# Design review: a minibinder for a Vibrio DUF4404 family protein

The target is a DUF4404 family protein from Vibrio.

Target sequence: MVSSDNALNFDVKKQLEQIEAFTRDQQQEVQEMIAKSREQFNVSDPEESVDRIESEVNGMLSNIEGLLEQEIRKINEQLQQLLPND

Starting binder sequence: SKKEYLALLKLYLAKGYNLIENMAQYGAEAGNLSGDLSFFTDEEKEELDEEWEKIEEMDEDDVDIDAFKKFAKLLIKYAKKNRKKVIEKALN

Backbone model:
């Protein structure tokens, strides 16, 4: 009684691992942002804190956008190759 | 299989949405806010839910890649639009 998640399963598992790594990396960045917010609450320069956090958030959103667009394109190419009937 | 690749697309978009909301919620926790903080207004959440239902109902015989592109663009558009407000609220 063997699970038969074979060659296509390997490609999908690779993509799944990339998604999990992406998720873990972004969660780490959020935790670092929280730590910086707590440290900057103790520091007397809130305007630089807001600018830095805004820049980091914009960077994270741009990273998410880029990865979503890249993965959609990659997977669409795989779907096109698997499309004998359309 | 196409079914597995379609499921992967759905998972990736759901993970992206959850990451964005987690950023807002972690900011609220750092600021000791008792209410929910979100990158999306209620109206934007309703729009995202409607588009997500179209994606969830999709199967491998009727893949509409433009629906996935639209959802991703809406996520980022609305999160970027609202980011300053979210940050200011989390820090106040």
């Amino acid at each position: 009684m063997v699970s038969s998640d074979n060659a296509l399963n390997f490609d999908v598992k690779k993509q799944l691992e990339q998604i999990e790594a992406f998720t873990r990396d972004q969660q780490q960045e959020v935790q670092e942002m929280i730590a910086k917010s707590r440290e900057q609450f103790n520091v007397s320069d809130p305007e630089e804190s807001v600018d830095r956090i805004e820049s980091e958030v914009n960077g994270m959103l741009s990273n998410i956008e880029g990865l979503l667009e890249q993965e959609i394109r990659k997977i669409n190419e795989q779907l096109q190759q698997l499309l004998p009937n359309d | 299989s196409k079914k597995e690749y379609l499921a992967l697309l759905k998972l990736y978009l759901a993970k992206g949405y959850n990451l964005i909301e987690n950023m807002a919620q972690y900011g609220a926790e750092a600021g000791n806010l008792s209410g929910d903080l979100s990158f999306f207004t209620d109206e934007e959440k309703e729009e995202l839910d409607e588009e997500w239902e179209k994606i969830e109902e999709m199967d491998e015989d009727d893949v509409d890649i433009d629906a996935f592109k639209k959802f991703a663009k809406l996520l980022i558009k609305y999160a970027k639009k609202n980011r300053k407000k979210v940050i200011e609220k989390a820090l106040n």

All structures and binding effects described here come from computation, and none has been measured.

## The central faces of helices 1 and 3

Ala72Phe in the binder is expected to lower affinity for the target. In the starting design, Ala72 on helix 3 rests against the target's Leu68. With phenylalanine there, the binder has no reliably predicted placement, so its new contacts cannot be read. A plausible inference is that a space suited to a methyl group cannot take an aromatic ring. The starting sequence remains the working design.

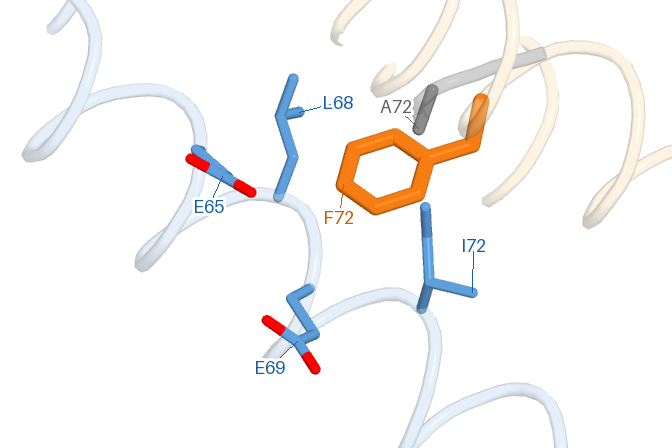
Ala72Phe is shown with the old side chain in gray, the new one in orange, and target residues Glu65, Leu68, Glu69 and Ile72 in blue. Here and below, any dashes link polar atoms that lie close in one sampled model; the discussion ignores those that don't recur across predictions.

Under Gly27Phe, binding to the target is predicted to be better. Gly27, on binder helix 1, has no side chain and makes no consistent contact, whereas the phenylalanine reaches the target's Met33, Ile34, Ile53 and Val57. These residues form a nonpolar patch, and covering it with a ring probably accounts for the gain. Elsewhere, binder Tyr12 trades target Leu68 for Ile75, and binder Leu91 leaves target Val50. The swap enters the working design.

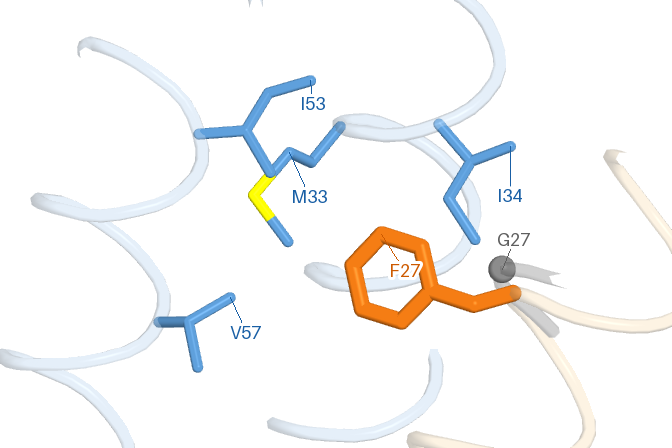
Gly27Phe is shown with target residues Met33, Ile34, Ile53 and Val57.

In silico, the affinity of the Gly31Glu/Ala79Lys candidate falls far below that of the working design. Beforehand, Gly31 on binder helix 1 only grazes target Arg38, and Ala79 on helix 3 sits against target Leu61. Afterward, the complex cannot be modelled with confidence. Both swaps replace a very small residue with a long, charged one, and a lysine pressed against leucine could be costly to bury. Neither swap is tested alone, so the loss cannot be assigned, and both are dropped.

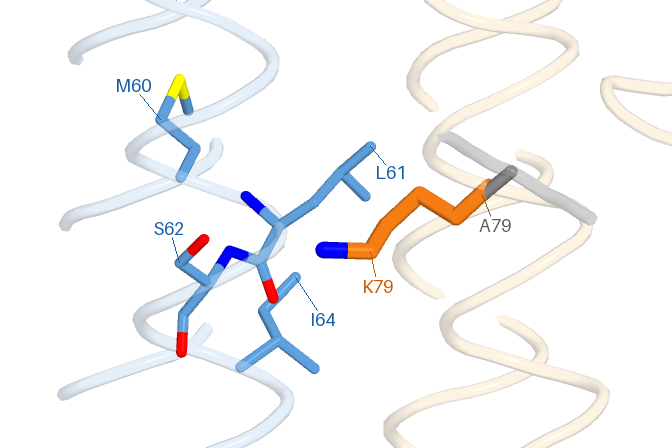
Ala79Lys is shown with the variant laid onto the earlier design's pose, beside target residues Met60, Leu61, Ser62 and Ile64.

The pair Tyr12Leu/Arg83Ser is predicted to outperform the working design. On binder helix 1, Tyr12 touches target Ile19, Glu71 and Ile75 and hydrogen-bonds to Glu71. Leucine gives up that bond and Ile75, keeps Ile19 and Glu71, and adds Leu68 and Ile72, a largely aliphatic setting that seems to suit it. On helix 3, Arg83 lies along target Glu54 and Asn58, with a salt bridge to Glu54, while serine simply hydrogen-bonds to Asn58. The neighboring binder Lys84 gains a salt bridge to target Asp51. Either swap or both may supply the benefit, and they are carried forward together.

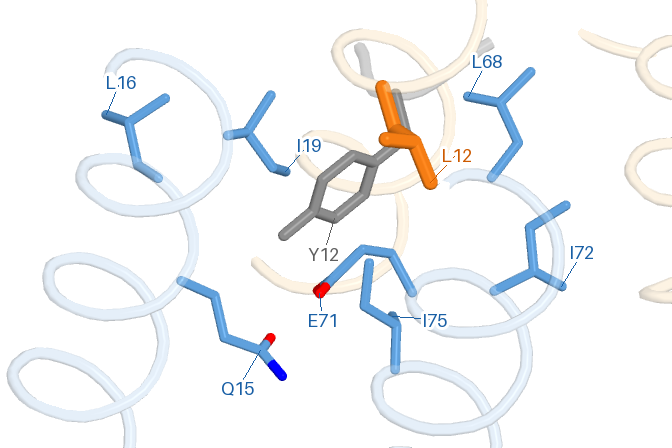
Tyr12Leu is shown with target residues including Ile19, Leu68, Glu71, Ile72 and Ile75.

The binder with Leu9Met/Lys80Ala is a comparable predicted hit to the working design. Methionine at position 9 on helix 1 meets the same target residues as leucine, Ile72 and Ile75. On helix 3, Lys80 lies against target Leu61 and Ser62 and hydrogen-bonds to the serine, whereas alanine only brushes Asn58 and Leu61. That bond therefore looks dispensable, although opposing effects of the two swaps could cancel. Neither is kept.

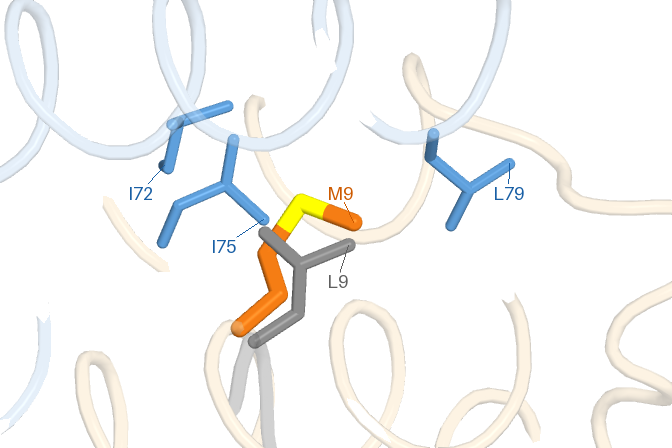
Leu9Met is shown with target residues Ile72, Ile75 and Leu79.

Following Ala79Leu, the modelled complex is far less stable. Like alanine, leucine at this helix 3 position contacts target Leu61, so the extra bulk finds no new partner. Meanwhile, binder Ile20 loses target Leu61, binder Phe39 loses target Val57, and binder Leu13 loses target Ile72. New polar contacts, including a salt bridge from binder Lys80 to target Glu65, do not make up the difference. The larger side chain may be wedging the surfaces apart, and Ala79 stays.

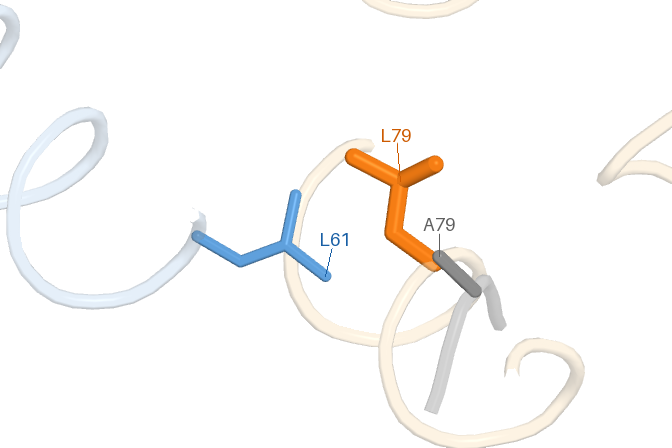
Ala79Leu is shown with target residue Leu61.

## The ends and flanks of the interface

Lys2Met in the binder is expected to leave affinity for the target intact. At the start of helix 1, Lys2 already leans on target Leu79 and Leu82, and methionine keeps both while adding Leu83. The hydrocarbon portion of lysine may provide most of what this end of the site can use. The working design retains Lys2.

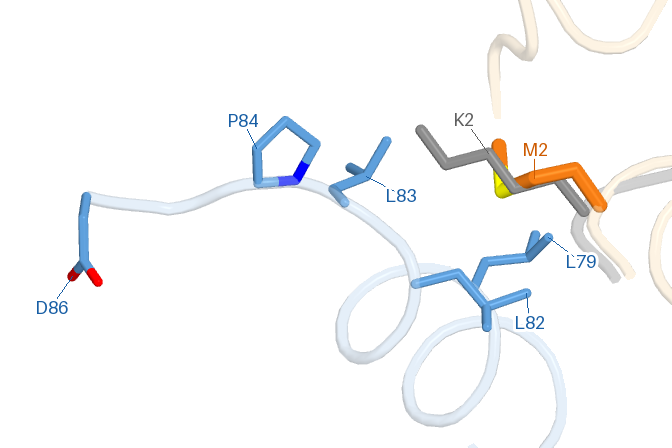
Lys2Met is shown with target residues Leu79, Leu82, Leu83, Pro84 and Asp86.

Under Ile87Val, predicted binding is essentially unaffected. Ile87, late in binder helix 3, spans target Val50, Ile53, Glu54 and Val57, while the shorter valine holds only Val50 and Ile53. Nearby, binder Ser83 gains a hydrogen bond to target Glu54, and binder Leu91 reaches target Ile53. These adjustments may offset the smaller side chain. With no advantage from valine, Ile87 stays.

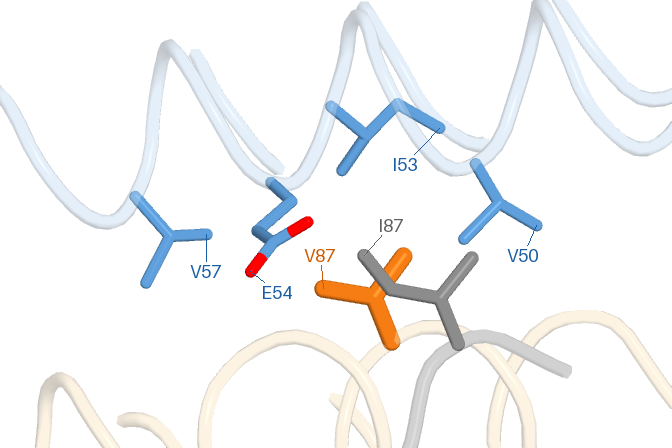
Ile87Val is shown with target residues Val50, Ile53, Glu54 and Val57.

In silico, the affinity of the Leu8Ile/Tyr26His candidate is on par with that of the working design. Both swaps lie on binder helix 1. Leu8 contacts target Val12, Gln15, Leu16, Ile19 and Ile75, and isoleucine lets go of Leu16 and Ile19. Tyr26 covers target Val30, Gln31 and Ile34 and hydrogen-bonds to Gln31, while histidine retains only Ile34. The thinner contacts do not explain the level result, and neither swap is carried forward.

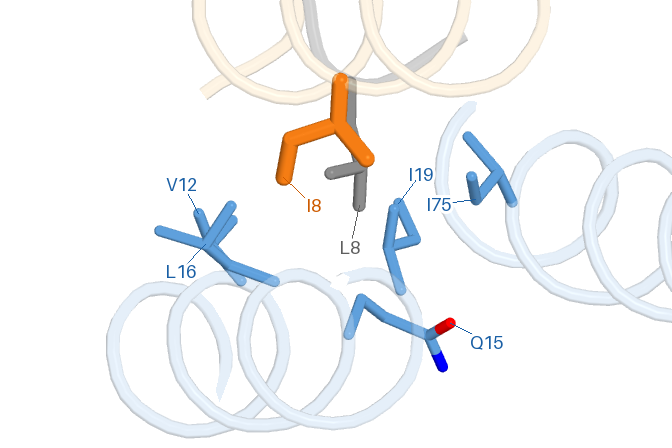
Leu8Ile is shown with target residues Val12, Gln15, Leu16, Ile19 and Ile75.

The pair Ala30Ile/Ile65Leu is predicted to match the working design. Ala30 on binder helix 1 only skims target Ile34 and Arg38, and isoleucine settles more fully against both. On helix 3, leucine at position 65 preserves the contacts with target Ile72 and Asn76. Among the shifts elsewhere, binder Met23 gains target Val57 and binder Phe27 loses target Met33, suggesting that packing is redistributed without net benefit. The working design is unchanged.

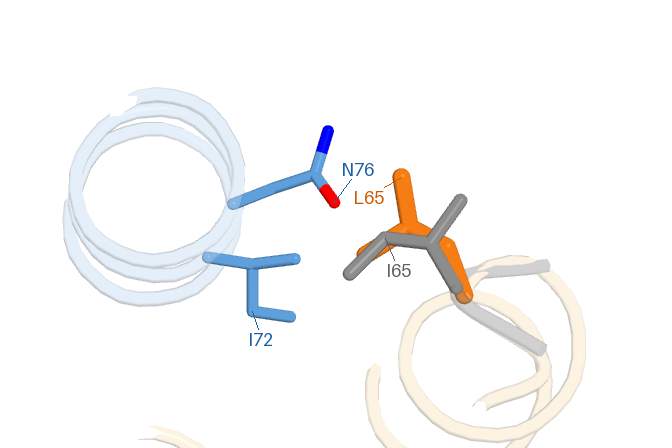
Ile65Leu is shown with target residues Ile72 and Asn76.

The binder with Leu91Phe is a far stronger predicted hit than the working design. At the end of helix 3, Leu91 reaches only Phe41, in a target loop. Phenylalanine keeps that contact and extends to target Ser37, Arg38 and Ile53. Its broad ring probably fills a recess that leucine leaves partly empty, with an aromatic neighbor in Phe41. On helix 1, binder Asn22 and Tyr26 also gain hydrogen bonds to target Gln27, although a few nonpolar contacts lapse elsewhere. Phe91 joins the working design.

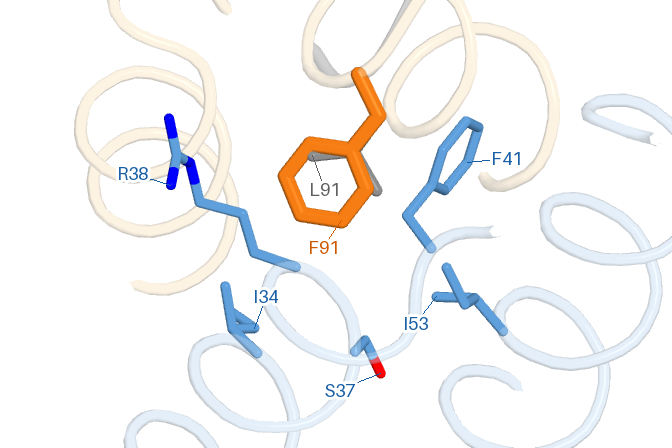
Leu91Phe is shown with target residues Ile34, Ser37, Arg38, Phe41 and Ile53.

## Along helix 1 and opposite target Leu61

Following Tyr26Met, the complex is predicted to be less stable. Binder Tyr26 now lies across target Gln27, Val30, Gln31 and Ile34 and hydrogen-bonds to both glutamines. Methionine keeps Val30, Gln31 and Ile34 but makes neither bond, and the bond from binder Asn22 to target Gln27 also disappears. A flexible, nonpolar chain may suit this partly polar surface poorly. Lost bonds alone are a doubtful explanation, since the earlier histidine candidate holds level without the Gln31 bond. Tyr26 stays.

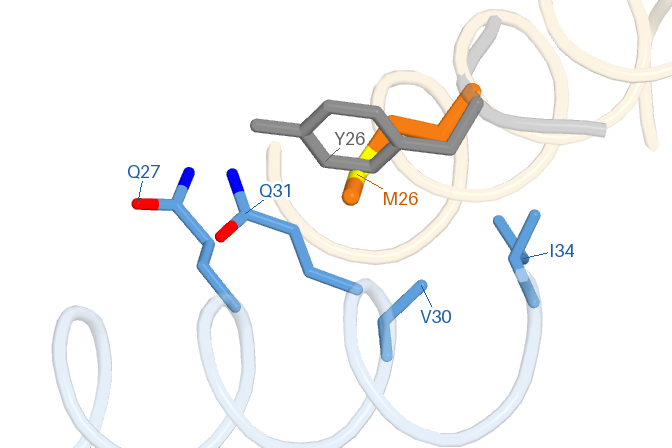
Tyr26Met is shown with target residues Gln27, Val30, Gln31 and Ile34.

Ala79Phe in the binder is expected to lower affinity sharply. The ring on helix 3 contacts only target Leu61, just as alanine does. The losses appear on helix 1, where binder Tyr5 and Asn22 give up their hydrogen bonds to target Gln78 and Gln27, respectively, and binder Tyr26 no longer rests on Gln27. Such distant changes suggest that bulk at position 79 disturbs how the whole binder sits. The swap is dropped.

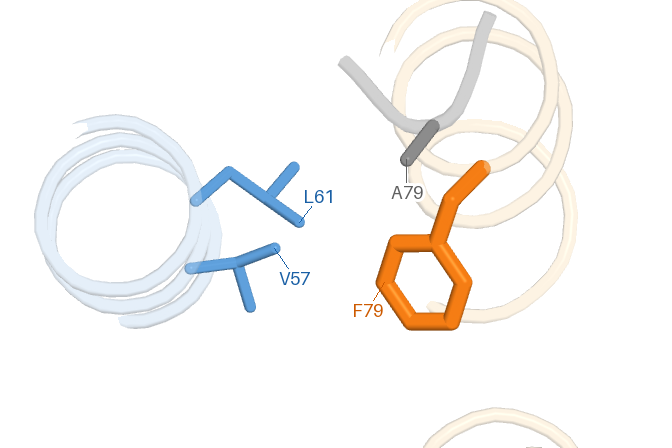
Ala79Phe is shown with target residues Val57 and Leu61.

Under Ala79Ile, computed binding is far worse. Isoleucine also reaches nothing beyond alanine's partner, target Leu61. As with leucine, binder Ile20 loses that same residue and binder Leu13 loses target Ile72, while binder Lys80 gains a salt bridge to target Glu65. Differently shaped nonpolar side chains all fare badly here, which points to size as the likely limit. The working design keeps alanine.

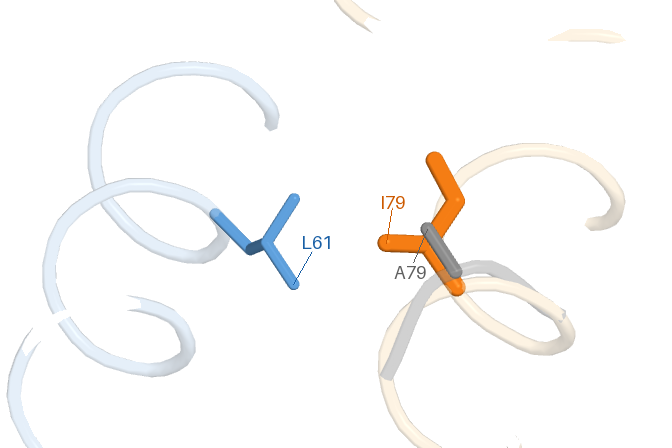
Ala79Ile is shown with target residue Leu61.

In silico, the affinity of the Leu8Phe candidate declines steeply relative to the working design. Leu8 on binder helix 1 sits among target Val12, Gln15, Leu16 and Ile19, and phenylalanine keeps them all while adding Glu71 and Ile75. However, binder Leu12 and Leu13 both lose target Ile72, and binder Lys2 loses target Leu83. The ring may prop this part of the helix away from its partners, so that one residue touches more at its neighbors' expense. Leu8 stays.

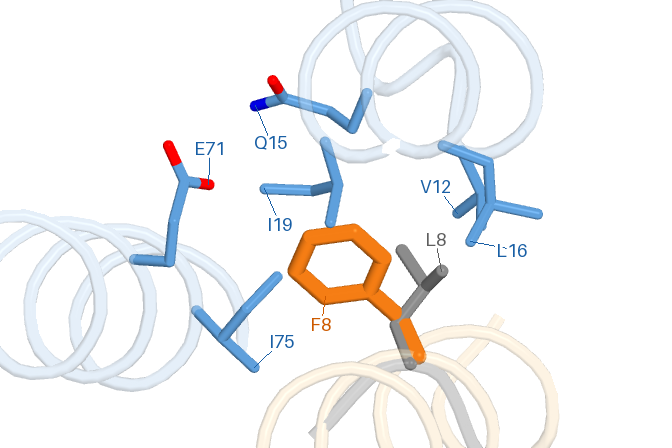
Leu8Phe is shown with target residues Val12, Gln15, Leu16, Ile19, Glu71 and Ile75.

The swap Tyr26Thr is predicted to stand level with the working design. Threonine on binder helix 1 retains target Gln31 and Ile34, but lacks tyrosine's contacts with Gln27 and Val30 and its hydrogen bonds to the glutamines. Binder Asn22 also loses its bond to target Gln27. Neither the ring nor these bonds appears essential, then. Polarity may be what separates threonine from methionine, though the contacts do not settle it. The swap is not adopted.

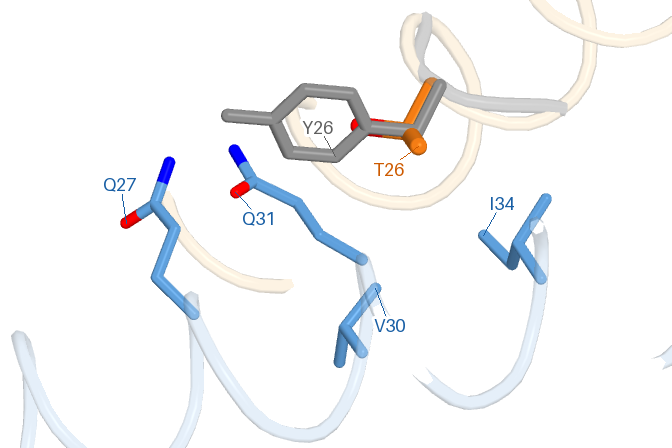
Tyr26Thr is shown with target residues Gln27, Val30, Gln31 and Ile34.

The binder with Asn22Tyr is a weaker predicted hit than the working design. Asn22 on helix 1 touches and hydrogen-bonds to target Gln27. Tyrosine keeps the contact without the bond, and binder Tyr26, a helical turn away, loses its hold on Gln27. Because Tyr26Thr sheds the same Gln27 interactions at no evident cost, the difficulty may lie in accommodating the larger ring. Asn22 is retained.

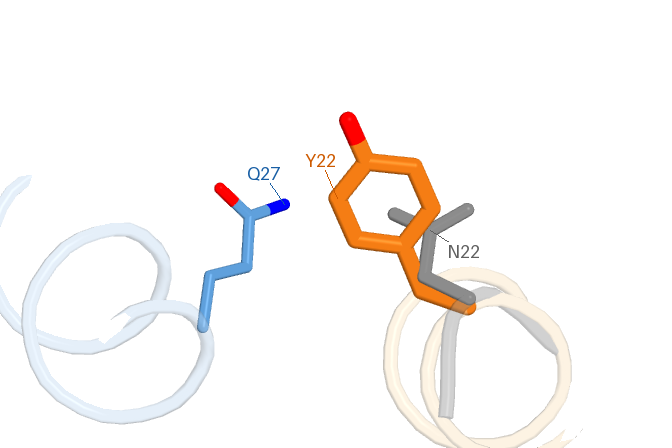
Asn22Tyr is shown with target residue Gln27.

## The whole interface

The best design overall carries Tyr12Leu/Gly27Phe/Arg83Ser/Leu91Phe. It ranks far above the starting binder in the predictions, and its interface is modelled with confidence.

Final binder sequence: SKKEYLALLKLLLAKGYNLIENMAQYFAEAGNLSGDLSFFTDEEKEELDEEWEKIEEMDEDDVDIDAFKKFAKLLIKYAKKNSKKVIEKAFN

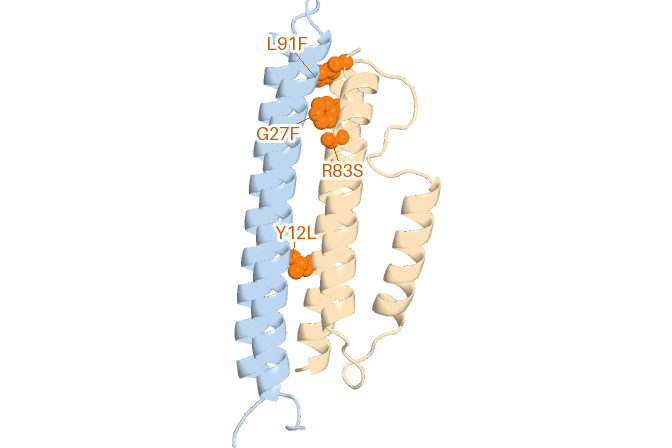
The whole final complex is shown with the target in pale blue, the binder in pale orange, and the side chains that differ from the start as orange spheres.

The predictions favor a long, mostly nonpolar face on binder helices 1 and 3, with aromatic rings where the target appears to have room. The clearest cases are Phe91, against target Ser37, Arg38, Phe41 and Ile53, and Phe27, against target Ile34, Ile53 and Val57. Toward the other end, binder Tyr5, Leu8, Leu9, Leu12 and Leu13 cover the nonpolar surface around target Val12, Ile19, Ile72 and Ile75. Binder Leu12 is favored together with Ser83, which hydrogen-bonds to target Asn58, but their separate contributions are unknown.

Some binder positions allow latitude without predicted gain. Position 2 accepts lysine or methionine, and position 87 accepts isoleucine or valine. Facing the target's glutamines, position 26 does better with tyrosine or threonine than with methionine, and position 22 does better with asparagine than with tyrosine.

The main thing to avoid is added bulk where the fit already looks close. The predictions favor leucine over phenylalanine at binder position 8, alanine over phenylalanine at position 72 opposite target Leu68, and, most consistently, alanine over every larger residue tried at position 79 opposite target Leu61.